The target is the bacterial nucleotidyl transferase AbiEii, the toxin of a type IV toxin–antitoxin system: MRRFLPGYRKKNTTMNALYEAAREVCDFMAKRQWKFCIIGGLAVMRWGEARVTQDVDFTLITGFGNEEDFIEPLLDHFSGRIADAASFALANRVLLLQTSSEIPFDISLGALPYEEKIIENATLFSFDDNTVVPTCSADDLFIMKLFAAREKDWRDAEGIVLRQGKKLNLSYISSYLGQLCSATDRPEILDVARRILEGKP

The starting binder is a nanobody of 119 residues: QVQLVESGGGMVQPGGSLRLSCAASGFNIGSSYMSWVRRAPGKGPEWVSYIYGDEGRTLYADSVKGRFTISRDNAKNTLYLQMNSLKPEDTALYYCARFYPFIPGLNYWGQGTQVTVSS

A model of the two together, with the target as the first chain:
């Protein structure tokens, strides 16, 4: 058996812990037949340019009016990262949790038709031999990264375009990103998306 | 600078109706994701109705479907909730909200208007 260089082993341990956390949370939700998928930085590992990420993000479909049916079991099993995580989740539609290994994870509480479409488009991906989990599509990840609009998110979007190229469904992206940007009065994001899709800065 | 001001609450008997209003300023309501959220005594927030898009697509919680109607007047930059066939369990503080899907914590809330359904 070959020995790793010291720095290499440290890097593998960090990603293994993240993958184990993702599997643990996915198993919890799949056992309950909930509709969910991985989004955010871990989905970037699948579709874009790999980078260090420290948490796991999910979309979970709860609908309107039934959020507590999902929040309660999650808080019974996992720890909240903030005081009164349940009230924060009901007000803000995000549940801030951590695993017993203290790996942070965020669950976005989805109810919109587009959020159901994200789940419909999700597919399984193998991050390692033990971690086969559903992630959002490349198209939906691109949309979410553009809409989030932080500099690191737009760099992630550039990486998705670089890796996926013509596999991206531009008509789908234009339609849904357009709806989101219109609904939030952010039409400038459409120009950024066009430049990124064309490979211009 | 974003402001949401709810009004139209009050006391009403079971089976009655009320119309809530939400005056918005600092943004264009017609292009926004808008919602009504209620908080009943001793309970957390419940998202009851939602409207978005230029065409005004709507969604409702099962608890209010068929009884409540969300609408908006873009010229007045005002959101409405028509509440019919009111029940005692509809008693709550009703909030108007602007929210951002996928970007948690960017929601804006008004101060709320009280609805009390009691004989």

The site combines target loops bearing Phe64 and Leu112 with helical surfaces around Ala91, Tyr114, Phe147 and Ala183. The nanobody meets it with all three complementarity-determining regions (CDRs) and part of its framework. Numbering is sequential along each chain and follows no antibody scheme. All structures are predictions, and every effect on binding is computed from them rather than measured. Each mutant is built on, and compared with, the best design so far, called the template.

The first mutant, Y33V in CDR1, underperforms the starting design in silico. Binder Tyr33 lies against target Leu112, Leu180 and Ala183, whereas the valine mutant cannot be placed with confidence. Valine is hydrophobic, but probably too short to span this patch as the ring does.

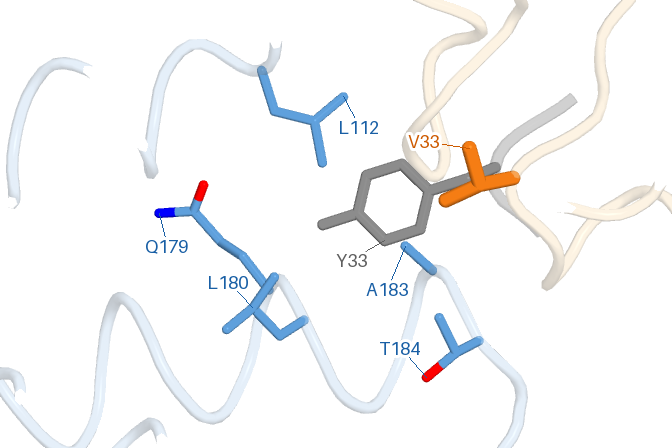
Y33V, with the old side chain in gray, the new one in orange and target residues, including Leu112, Leu180 and Ala183, in blue. Each close-up shows one of several predicted models, with close polar atoms joined by dashes; the description keeps to bonds found in a majority of the models.

S32A, also in CDR1, outperforms the starting design in silico and becomes the template. Binder Ser32 makes a backbone hydrogen bond with target Ala183, which the alanine only grazes, and binder Ser31 loses its own backbone bond to that residue. These losses do not explain the gain.

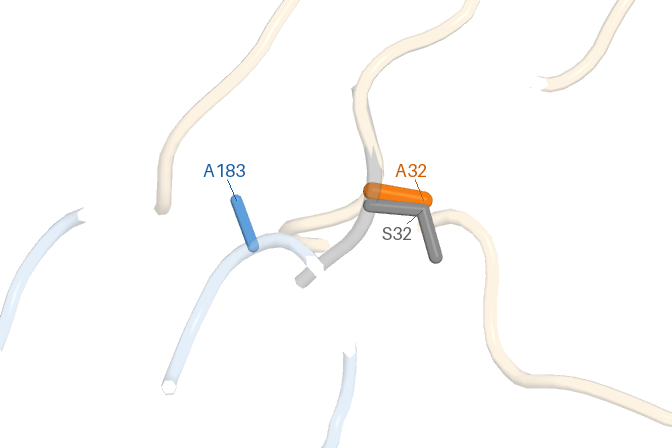
S32A beside target Ala183.

With F102Y in CDR3, the design underperforms in silico by a wide margin. Binder Phe102 sits among target Tyr114, Glu115, Ile118, Met144, Phe147 and Leu180, and the mutant has no reliable pose. Tyrosine adds only a hydroxyl, suggesting that this largely hydrophobic pocket lacks either room or a hydrogen-bonding partner for it.

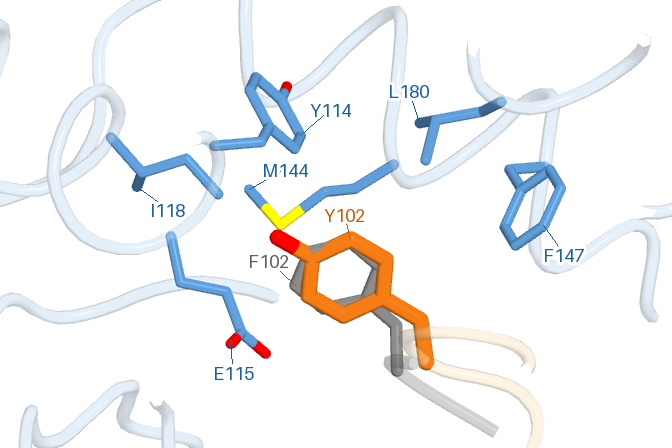
F102Y among target Tyr114, Glu115, Ile118, Met144, Phe147 and Leu180.

S31N+D54H+P104L, one substitution in each CDR, underperforms in silico. Binder Asn31 hydrogen-bonds to the backbone of target Ala183, where serine bonds to that of Ser182, and position 54 makes no consistent contact in either form. Binder Leu104 keeps the proline's contact with target Val94 and adds Phe88. Added contact thus does not ensure improvement, although the loss cannot be assigned to any one substitution.

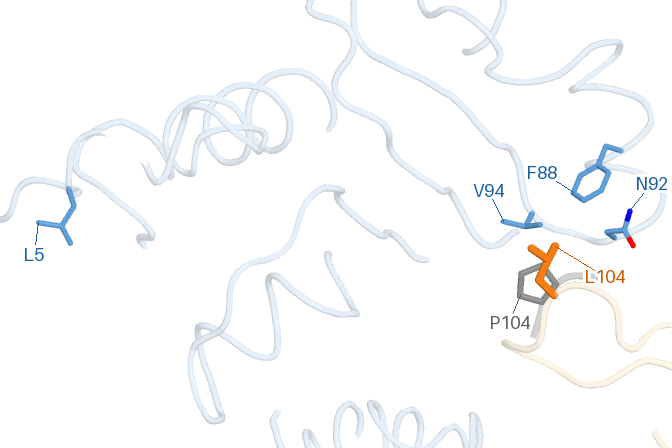
P104L near target Leu5, Phe88, Asn92 and Val94.

The CDR3 pair F99L+P101S greatly underperforms the template in silico. Binder Phe99 and Pro101 both rest on target Leu112, with Phe99 also reaching Arg93, and the mutant yields no dependable complex. Less cover over Leu112 and a more flexible loop are both plausible causes.

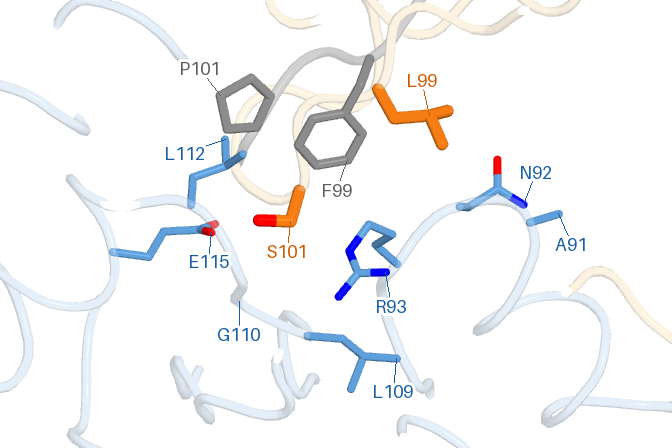
F99L+P101S with target residues including Arg93, Leu112 and Glu115.

Y33S underperforms in silico. In this template, binder Tyr33 lies across target Leu180, Ala183 and Thr184, while serine scarcely reaches Ala183. As with valine, the likely cost is the loss of the ring's broad packing surface.

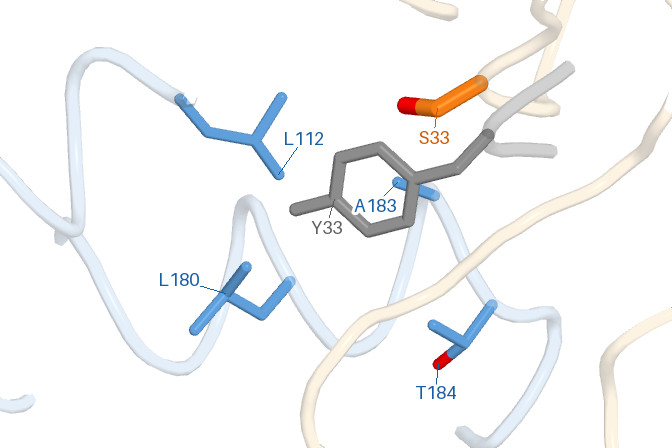
Y33S facing target Leu112, Leu180, Ala183 and Thr184.

A32Y+I103T+L106Y, spanning CDR1 and CDR3, underperforms severely in silico. In the template, binder Ala32 brushes target Ala183, binder Ile103 leans on target Phe147, and binder Leu106 has no stable partner. The mutant's placement is uncertain. Crowding at position 32 or reduced hydrophobic contact at 103 could contribute, but their effects are not separated.

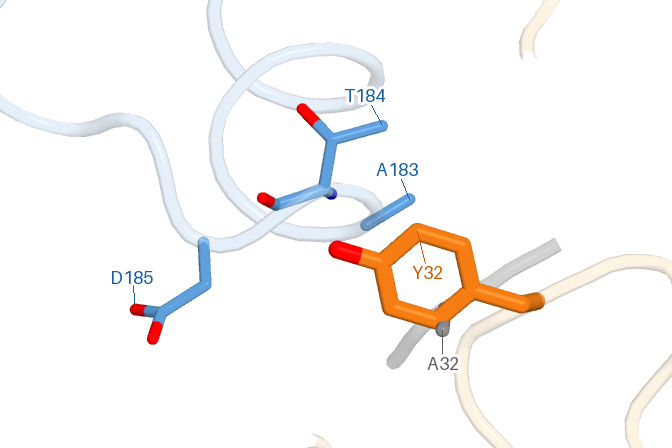
A32Y beside target Ala183, Thr184 and Asp185.

The CDR1 mutant S31H+Y33V underperforms in silico. It replaces the serine that hydrogen-bonds to the backbone of target Ser182 and the tyrosine that covers the same helical stretch, and no trustworthy pose results. Since Y33V alone is unfavorable in the starting design, the histidine need not be responsible.

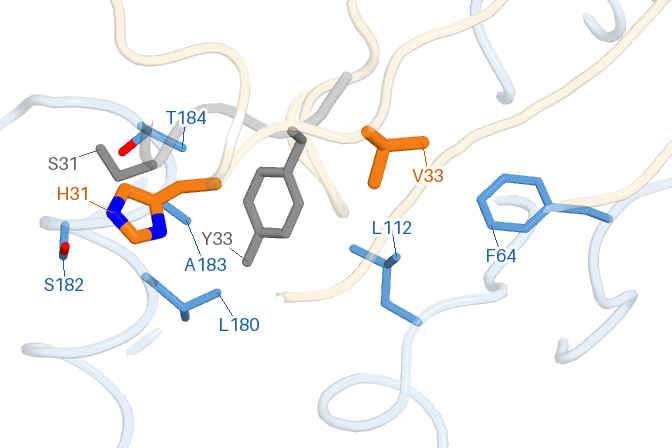
S31H+Y33V with target residues including Leu180, Ser182, Ala183 and Thr184.

Y33D underperforms heavily in silico. The tyrosine's packing against target Leu180, Ala183 and Thr184 gives way to a complex too uncertain to interpret. Aspartate removes the ring, as valine and serine do, and its larger penalty may reflect the cost of desolvating a charge against a mostly nonpolar surface.

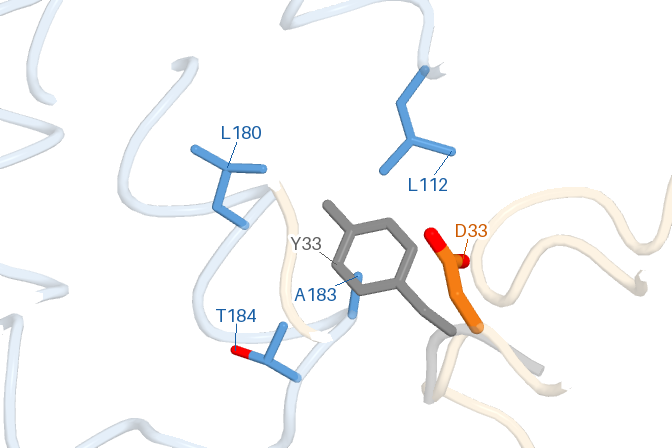
Y33D facing target Leu112, Leu180, Ala183 and Thr184.

G105L+L106R in CDR3 outperforms the template in silico, and both substitutions are carried forward. Binder Gly105 only skims target Asn92, whereas leucine packs against both Asn92 and Phe88. Binder Arg106 replaces a leucine without steady contacts and approaches target Arg186, a pairing of like charges that would ordinarily be unfavorable. The new packing is the more obvious explanation, though neither substitution is tested alone.

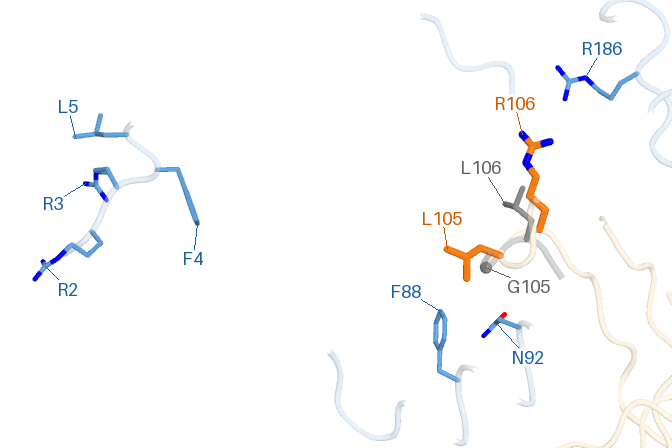
G105L+L106R with target residues including Phe88, Asn92 and Arg186.

In the same loop, P101M markedly underperforms in silico. Methionine retains the proline's contact with target Leu112 and extends to Tyr114, Glu115 and Leu180. However, binder Leu59, Ala61 and Phe102 lose their respective contacts with target Pro113, Phe64 and Glu115. Proline may hold CDR3 in a shape that seats the wider interface, which would also fit the earlier mutant containing P101S.

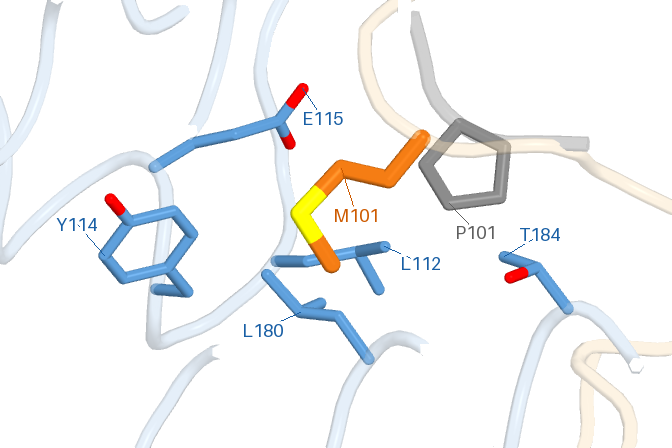
P101M among target Leu112, Tyr114, Glu115, Leu180 and Thr184.

Y52V+R57N+I103Q outperforms in silico and becomes the new template. In CDR2, valine gives up the tyrosine's contact with target Pro113, which now meets binder Tyr50 and no longer Leu59, while position 57 has no steady contact before or after. In CDR3, Gln103 preserves the isoleucine's packing against target Phe147 and adds a hydrogen bond to its backbone. Glutamine can serve both roles through its methylenes and amide, but its share of the gain is unknown.

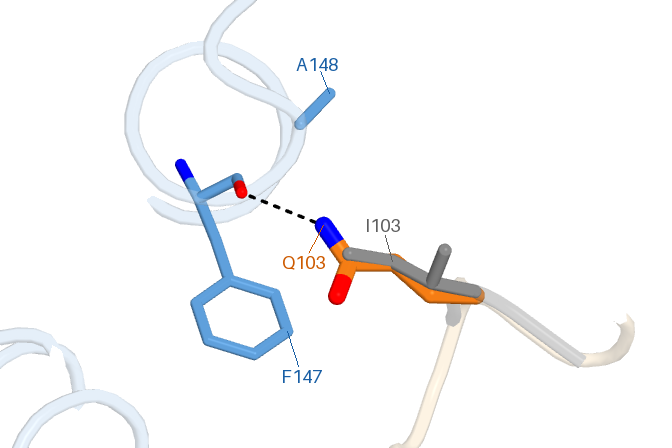
I103Q beside target Phe147 and Ala148.

The reversion V52Y underperforms in silico. Binder Tyr52 regains its contact with target Pro113, and binder Tyr50 loses its own. This isolates valine as the preferred residue in this background, perhaps because a smaller side chain lets Tyr50 settle against the target.

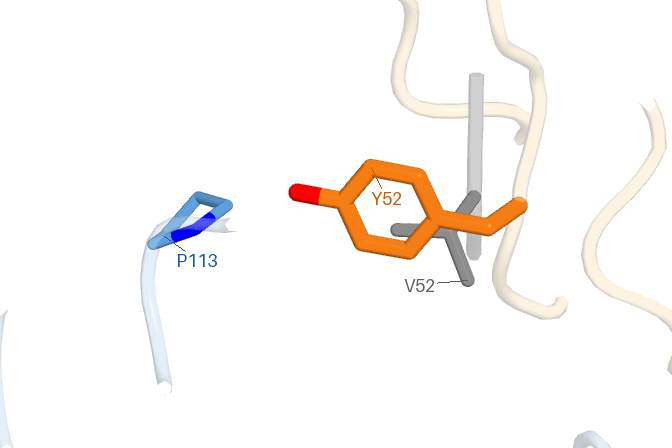
V52Y beside target Pro113.

Y100F in CDR3 performs about level with the template in silico and is not retained. Either ring rests on target Thr184, although binder Leu105 loses contact with target Phe88 in the mutant. The hydroxyl appears to matter little here, in contrast to its effect at binder position 102.

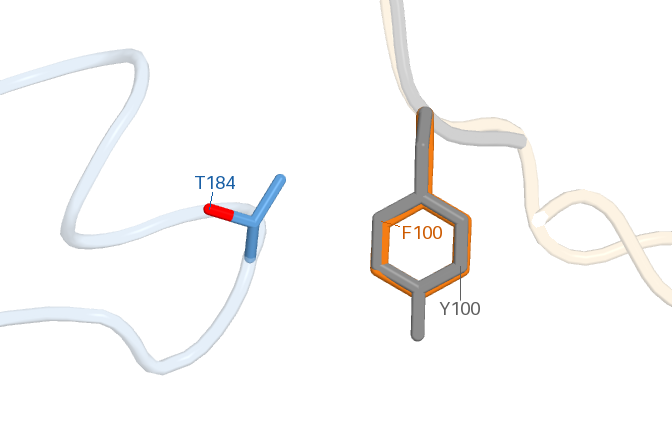
Y100F beside target Thr184.

With P104I, the design outperforms the template in silico and replaces it. Binder Pro104 touches target Asn92 and Val94, whereas isoleucine lies against Phe147. Binder Tyr50 gains packing and a hydrogen bond to the backbone at target Ala111, and binder Ser31 gains packing against target Ser182. In exchange, binder Ala61 leaves target Phe64, binder Phe102 leaves target Leu180, and binder Gln103 loses its bond to Phe147. The benefit seems to come from a reseating of the interface. It need not extend to other aliphatic residues, since the leucine tried earlier, with different companions, stays at target Val94.

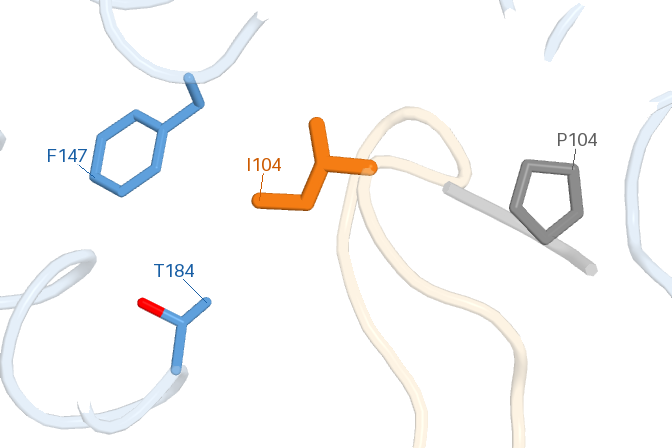
P104I near target Phe147 and Thr184, with the old binder superimposed on the new pose.

F102L underperforms sharply in silico. Leucine keeps the ring's contacts with target Glu115, Ile118 and Met144, adding Thr59 and a backbone hydrogen bond to Glu115, but cedes target Tyr114 to binder Pro101. In CDR2, Tyr50 loses its hold on target Ala111, and Val52 loses a contact it makes in this template with target Leu112. Together with F102Y, this suggests that the pocket favors the size and flat, nonpolar shape of phenylalanine.

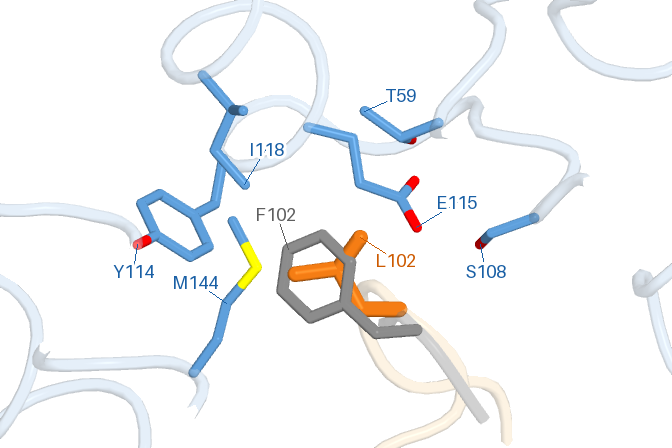
F102L among target Thr59, Ser108, Tyr114, Glu115, Ile118 and Met144.

The best design overall carries S32A+Y52V+R57N+I103Q+P104I+G105L+L106R, has a confidently predicted interface and far outperforms the starting nanobody in silico: QVQLVESGGGMVQPGGSLRLSCAASGFNIGSAYMSWVRRAPGKGPEWVSYIVGDEGNTLYADSVKGRFTISRDNAKNTLYLQMNSLKPEDTALYYCARFYPFQILRNYWGQGTQVTVSS

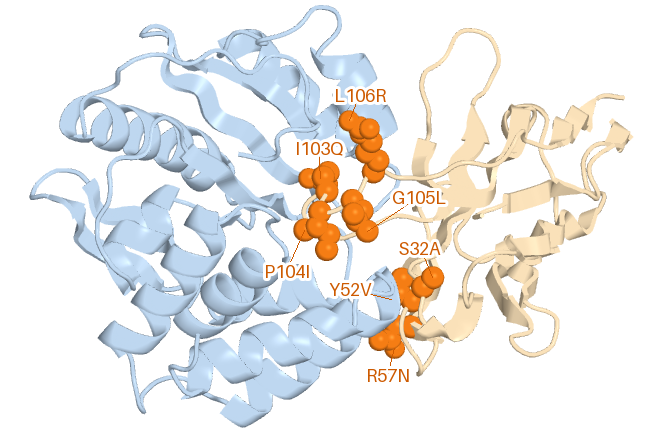
The final complex, with the target in pale blue, the binder in pale orange and side chains that differ from the start as orange spheres.

For this target, the predictions favor a largely hydrophobic interface edged by hydrogen bonds to the target backbone. The clearest preferences in the binder are phenylalanine at 102, against target Tyr114, Ile118 and Met144; proline at 101, over target Leu112; and tyrosine at 33, spanning target Leu112, Leu180 and Ala183. Binder Trp47, Tyr50 and Phe99 gather around target Phe64, and binder Arg98 forms a salt bridge with target Asp185, though none is tested individually.

Around this core, the models prefer binder alanine at 32, valine at 52 and isoleucine at 104, and accept either tyrosine or phenylalanine at 100. Binder Asn57, Gln103, Leu105 and Arg106 are supported only in combination, and their partners can shift: in the final model, Gln103 hydrogen-bonds to target Arg93 and Ser108, while Leu105 rests on target Thr184. The predictions disfavor small or acidic residues at 33, tyrosine or leucine at 102, tyrosine at 52 and replacement of Pro101, even where the new side chain makes additional contacts of its own.